The site on MobI(A/C), a conjugative transfer protein from an unclassified Salinisphaera, poses a problem of mixed chemistry. Its helices present leucines, valines and alanines alongside serines, threonines and charged side chains. A binder must cover the nonpolar parts while accommodating the polar ones, and here that task falls to a 67-residue minibinder that meets the site with two helices.

Target sequence: MTNTPNNTLDNDALHEVIQTIDKSLDDCFEQAKQLAQEFTDFRLLSLNDRPTMDMLWLMLYVNRRPDGTIYIYWRRARNSYVRDGAKRVISDHLPKPRSGPYRPSTLKSHSPPWSHETVLDTEVKAQHIRESAAALNTARRALLAVTPDLSHEDSED

Starting binder: EEEEEEEEEREERMFRRLSRLYDQLLPLIRRFSAEGLPGNEPIIEALQLARRQVAKVLARYAFFFFR

All structures and outcomes here come from a structure prediction model, not from measurement, and real binding may differ. Each step makes substitutions in the running best, initially the starting binder, and is judged against it.

## Step 1: L18A/Y61F

Problem: Binder L18, in the first helix, rests against target S24, while binder Y61, in the second, hydrogen-bonds to target Q31. Should L18A/Y61F be kept or cut, or does it make no difference?

Solution: Cut; predicted binding worsens sharply. The model cannot place this variant reliably. Alanine removes most of the leucine side chain and phenylalanine lacks tyrosine's hydroxyl, so lost packing, a lost hydrogen bond or both could be responsible.

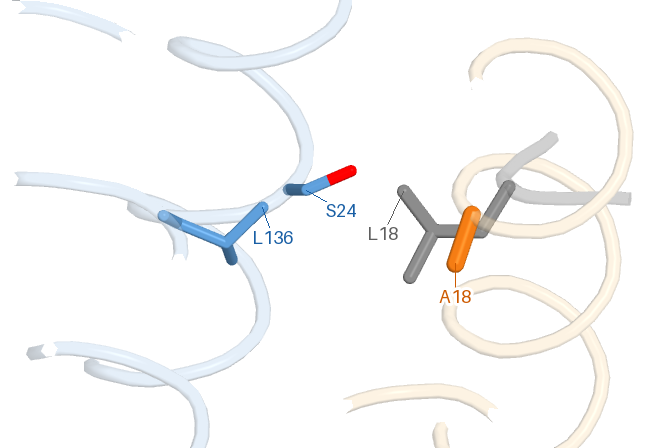
L18A near target S24 and L136, with the old side chain in gray, the new one in orange and target residues in blue. Only one of the repeated predictions is pictured each time, with dashes for its possible hydrogen bonds; some don't hold up in repeat predictions, and the text doesn't count them.

## Step 2: E12M/Q53E

Problem: Binder E12, in the first helix, has no consistent target contact. Binder Q53, in the second, lies against target A135, T138 and A139. Is there reason to worry about E12M/Q53E?

Solution: No, it should greatly enhance predicted binding, and it becomes the running best. M12 has no lasting contact either, and E53 stays against target A135 and T138. These contacts do not explain the gain, and neither substitution can be credited alone.

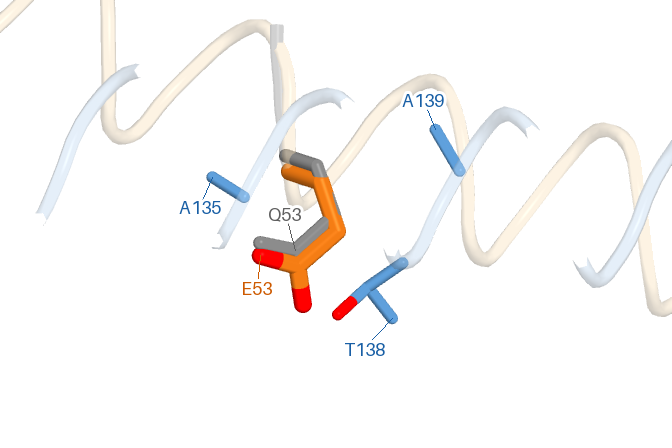
Q53E beside target A135, T138 and A139.

## Step 3: L18W/R31S

Problem: In the running best, binder L18 touches target S24 and L136, and binder R31 forms a salt bridge with target D10. Is L18W/R31S expected to keep, gain or lose binding?

Solution: It is likely to lose a great deal, and no dependable complex emerges. Tryptophan may be too bulky for the space between the target helices, and serine has neither the charge nor the reach for the salt bridge.

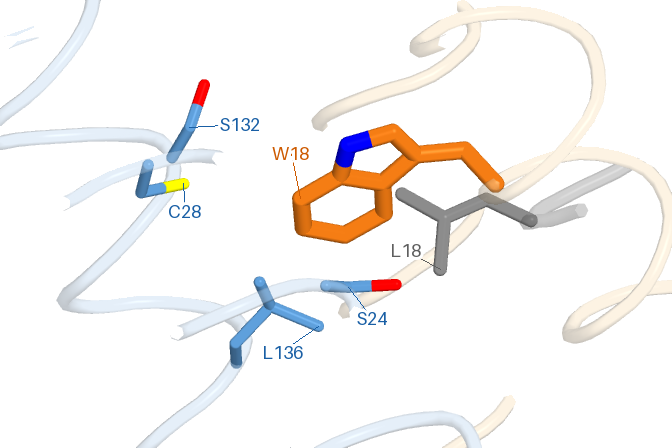
L18W among target S24, C28, S132 and L136.

## Step 4: E53D/R60E

Problem: Binder E53 contacts target A135 and T138, and binder R60, further along the second helix, makes a salt bridge with target E131. With E53D/R60E, would the binder hold on more firmly?

Solution: No, far less firmly in the prediction, and its placement becomes uncertain. E60 would set a negative charge beside target E131, plausibly turning attraction into repulsion. Aspartate's shorter reach at position 53 may also contribute.

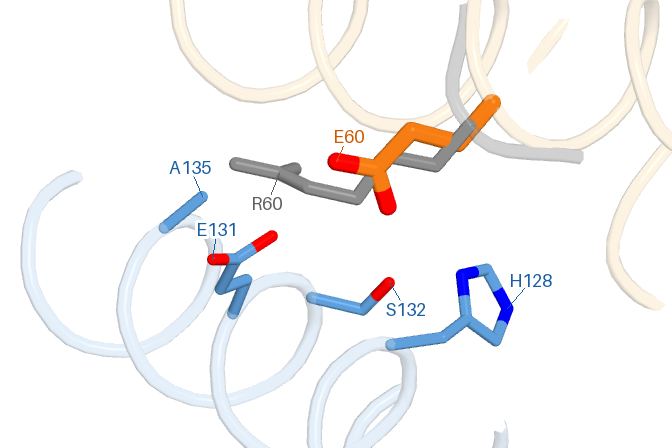
R60E near target H128, E131, S132 and A135, with the variant superimposed on the earlier design's pose.

## Step 5: R31M/L47V

Problem: Binder R31 pairs with target D10, and binder L47, in the second helix, sits against target L14 and L143. What is the verdict on R31M/L47V?

Solution: Unfavourable, with much weaker predicted binding. M31 still touches target D10 but cannot form a salt bridge, and V47 only grazes the two leucines. Contacts shift elsewhere too: binder L21, for example, trades target V17 for I21. Both the lost charge pair and the looser hydrophobic packing are plausible causes.

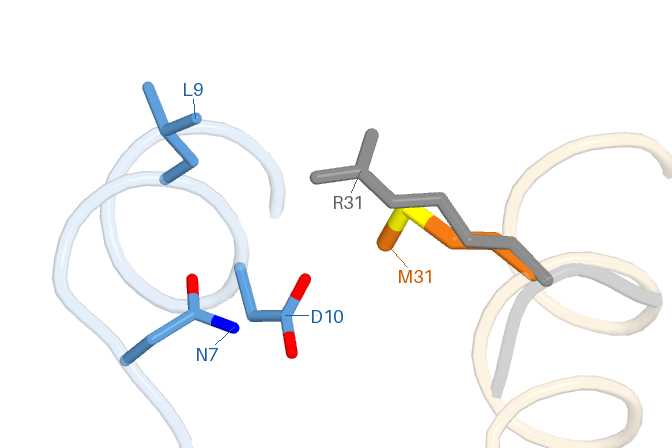
R31M near target N7, L9 and D10.

## Step 6: E53L

Problem: Binder E53 lies across target A135 and T138. Is E53L one to keep, cut or treat with indifference?

Solution: Cut; computed binding falls steeply, and the model finds no convincing arrangement. This substitution stands alone, so position 53 clearly matters to the prediction. Leucine might seem a natural neighbour for a target alanine, but this spot may be partly exposed to water and better suited to a polar tip.

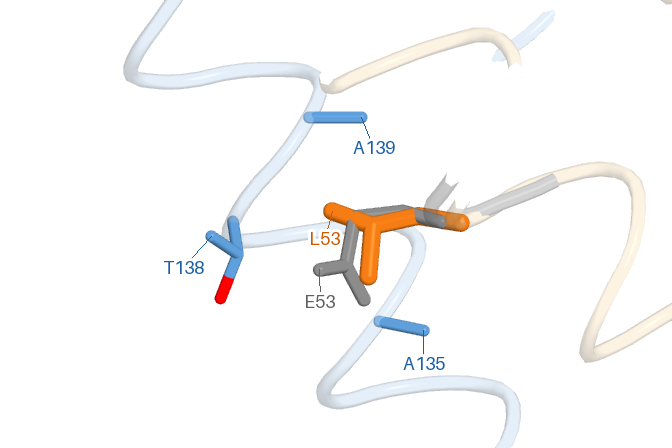
E53L beside target A135, T138 and A139.

## Step 7: L49I/V57A

Problem: In the binder's second helix, L49 just brushes target T138 and A142, while V57 nestles against target S132 and L136. Might L49I/V57A damage binding?

Solution: Yes, binding is predicted to worsen greatly, with no trustworthy docking. Alanine could leave a gap beside target L136, and isoleucine, branched close to the backbone, favours a helix less than leucine does. This step cannot separate the two effects.

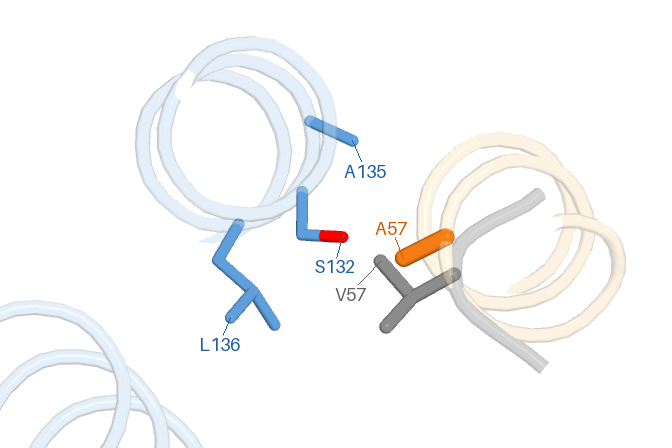
V57A near target S132, A135 and L136.

## Step 8: L21F/V57M

Problem: Binder L21, in the first helix, meets target V17 and T20, and binder V57 meets target S132 and L136. Should we expect L21F/V57M to retain, gain or lose binding?

Solution: Expect a heavy loss, with the binder's position left in doubt. Both substitutions preserve hydrophobic character but add size, so one or both may crowd an already close fit.

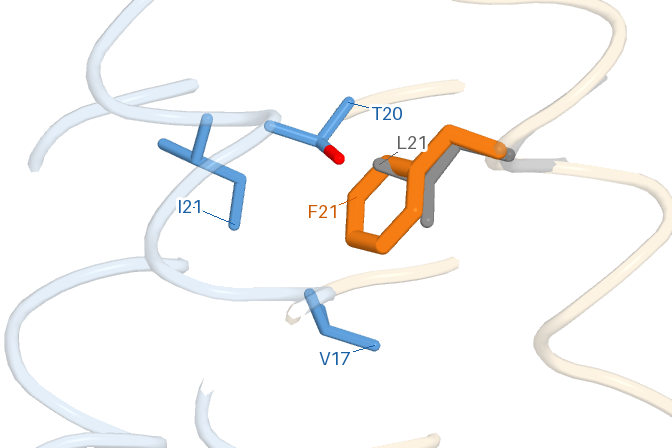
L21F near target V17, T20 and I21, with the variant overlaid on the earlier design's pose.

## Step 9: L28I/A50L

Problem: Binder L28, in the first helix, covers target A13. Binder A50, in the second, sits against target A139 and L143. Would L28I/A50L give a firmer hold?

Solution: No, the modelled hold is much weaker, and no reliable complex forms. An alanine contact implies that the helices approach closely, so leucine at position 50 may push them apart. The altered branching at position 28 could also play a part.

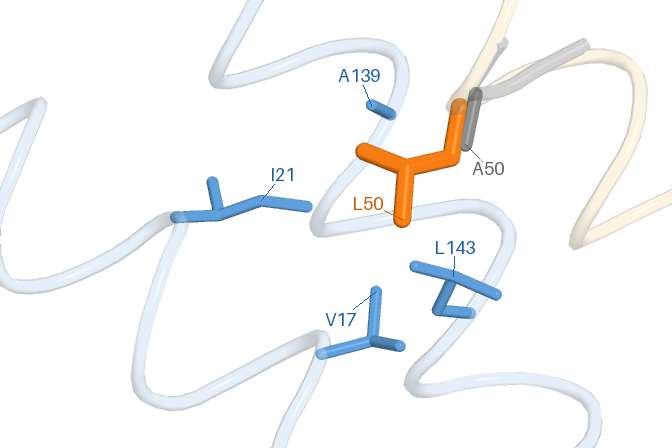
A50L near target V17, I21, A139 and L143, with the variant placed on the earlier design's pose.

## Step 10: E53M

Problem: Binder E53 touches target A135 and T138 and ends in a carboxylate. How should E53M be judged?

Solution: Unfavourably; predicted binding is far weaker. Yet M53 keeps both contacts and also reaches target A139, so packing does not explain the loss. Together with E53L, this suggests that glutamate's polarity or charge matters more here than extra hydrophobic contact.

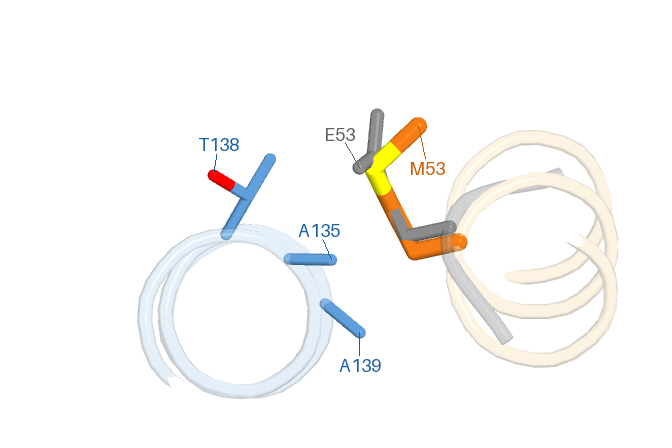
E53M beside target A135, T138 and A139.

## Step 11: E7D/A46G

Problem: Binder E7, early in the first helix, touches target Q34. Binder A46, in the second, fits against target A142, L143 and V146. For E7D/A46G, is the call keep, cut or indifferent?

Solution: Cut; predicted binding drops markedly, and the model cannot settle on a placement. Glycine removes the methyl group from a hydrophobic patch and tends to loosen helices, which offers a likely explanation. The shortened side chain at position 7 cannot be ruled out.

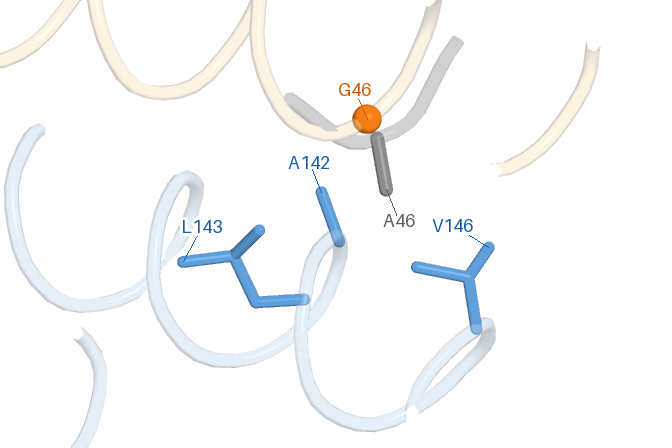
A46G near target A142, L143 and V146.

## Step 12: G39R/E53Y

Problem: Binder G39, at the start of the second helix, has no persistent target contact, while binder E53 rests on target A135 and T138. Is G39R/E53Y cause for concern?

Solution: Yes, binding is predicted to be much worse, and the binder docks differently. Y53 now lies against target A13, L14, V17 and L143, while R39 skims target H128. The aromatic ring may favour that hydrophobic patch over its old site, although replacing the flexible glycine could also drive the change.

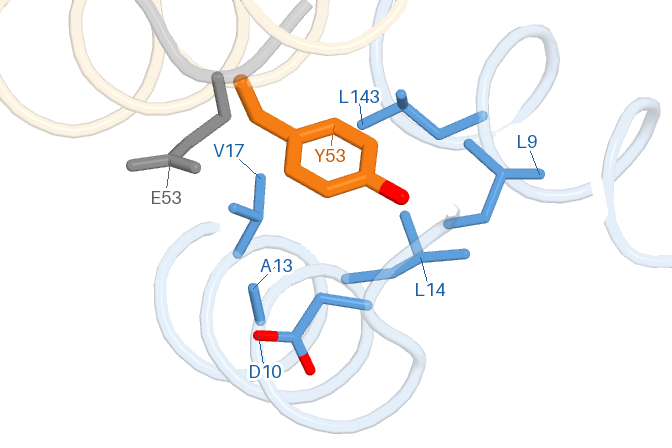
E53Y near target L9, D10, A13, L14, V17 and L143, with the old binder superimposed on the new pose.

## Step 13: L47F

Problem: Binder L47 is in contact with target L14 and L143. Is L47F likely to preserve, gain or lose binding?

Solution: It is likely to lose badly, and the model gives no credible complex. Phenylalanine is hydrophobic too, so its larger, rigid ring is the probable difficulty. Since the smaller valine in step 5 hardly reaches these target residues, leucine appears well sized for the space.

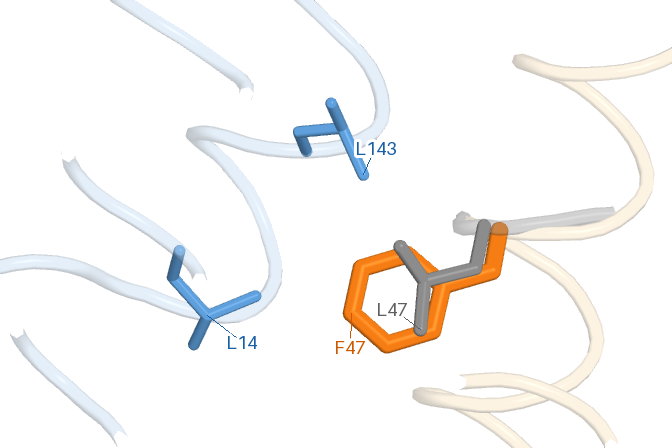
L47F beside target L14 and L143.

## Step 14: L18A/E53Q

Problem: Binder L18 contacts target S24 and L136, and binder E53 contacts target A135 and T138. Would the binder grip more tightly with L18A/E53Q?

Solution: No, the predicted grip is far looser, and the docking is unreliable. L18A also appears in the losing variant of step 1, which hints that its packing is needed. However, E53Q undoes part of step 2, so the cause remains ambiguous.

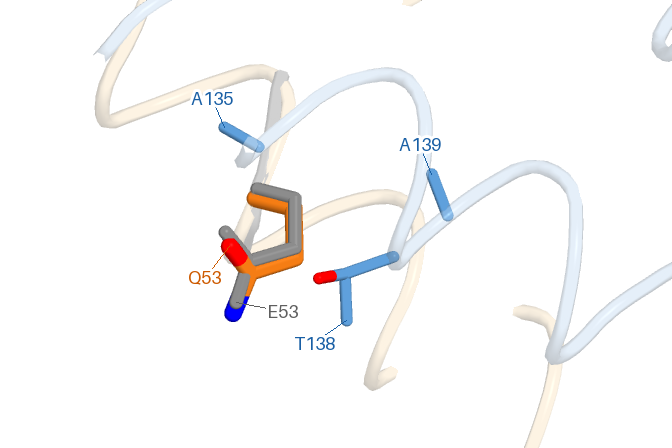
E53Q beside target A135, T138 and A139.

## Step 15: E35Q

Problem: Binder E35, at the end of the first helix, sits close to target D10, which is also negatively charged. What is the verdict on E35Q?

Solution: Favourable: predicted binding improves, and this becomes the running best. Q35 hydrogen-bonds to target D10, and binder R31 gains a hydrogen bond to the backbone of target L9. An amide of nearly the same size probably helps by replacing repulsion with a hydrogen-bond donor.

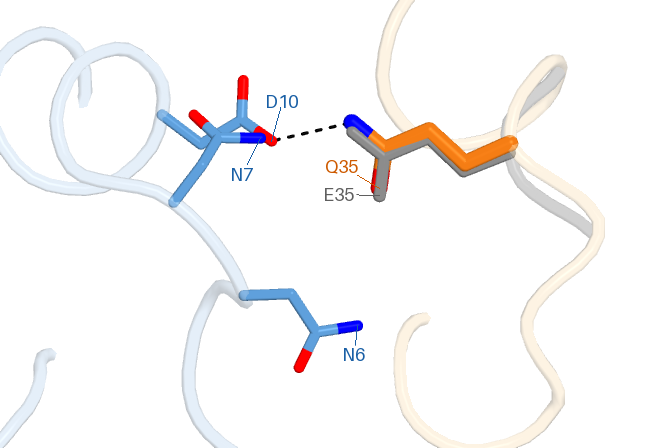
E35Q near target N6, N7 and D10.

## Step 16: V57A

Problem: Binder V57 lies against target S132 and L136. Taken alone, is V57A a keep, a cut or a matter of indifference?

Solution: A cut; computed binding is much poorer. A57 still touches target S132 but no longer reaches L136. The first helix adjusts as well: binder E11 loses target Q31, and binder E7 moves near the like-charged target E38. Valine's methyl groups probably help seat the binder, and their loss may have been enough to account for step 7.

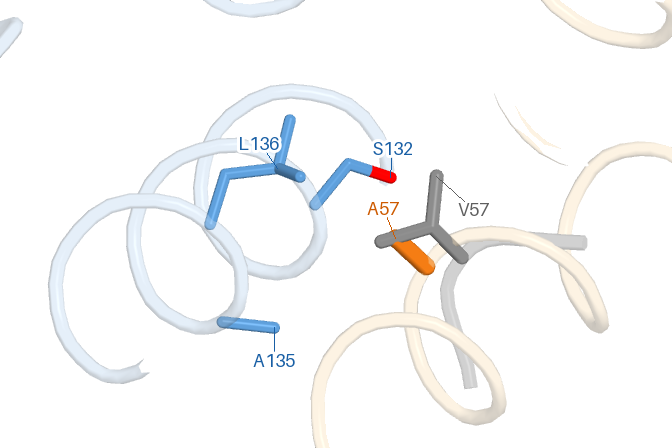
V57A beside target S132, A135 and L136.

## Step 17: E11N/R60I

Problem: Binder E11, in the first helix, touches target Q31, and binder R60 forms a salt bridge with target E131. Should we fear for binding with E11N/R60I?

Solution: No, it is predicted to enhance binding, and it becomes the running best. N11 hydrogen-bonds to target Q31, and I60 lies against target H128 and E131. A few contacts disappear, including that of binder L18 with target S24. The new hydrogen bond, the new packing or both may outweigh the lost salt bridge. Position 60 thus need not be positive, which is compatible with repulsion being a problem in step 4.

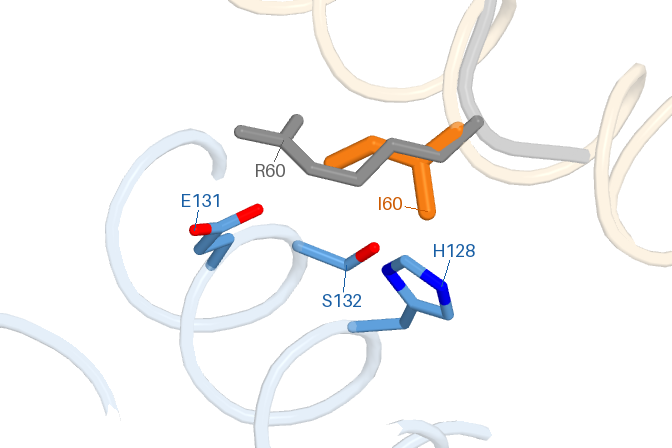
R60I near target H128, E131 and S132.

## What this target wants

The best design overall is that of step 17, carrying E11N/E12M/E35Q/Q53E/R60I. Its interface is modelled with confidence, and its predicted binding is far better than that of the starting binder.

Final binder: EEEEEEEEERNMRMFRRLSRLYDQLLPLIRRFSAQGLPGNEPIIEALQLARREVAKVLAIYAFFFFR

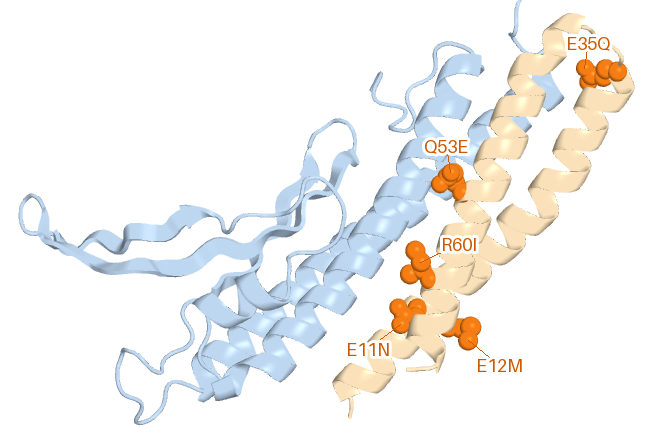
The final complex, with the target in pale blue, the binder in pale orange and side chains that differ from the start as orange spheres.

The predictions favour a hydrophobic core of closely matched sizes. The clearest cases are binder L47 against target L14 and L143, and binder V57 against target S132 and L136. They also favour retaining binder L18, L21 and L28 in the first helix, and the small A46 and A50 against the target helix bearing A139 and L143, although these were only changed in pairs. Binder L25, F32 and I43 extend the core but are untested.

Around that core, the predictions favour specific polar partners. Target D10 is served by a positive side chain at binder position 31 and a neutral amide at 35, and target Q31 by hydrogen bonds from binder N11 and Y61. Binder position 53 prefers glutamate to leucine or methionine, while position 60 accepts isoleucine, at least alongside N11.

The predictions argue against enlarging or trimming core side chains, putting glycine in the contacting helix, and placing acidic residues next to target D10 or, less certainly, E131.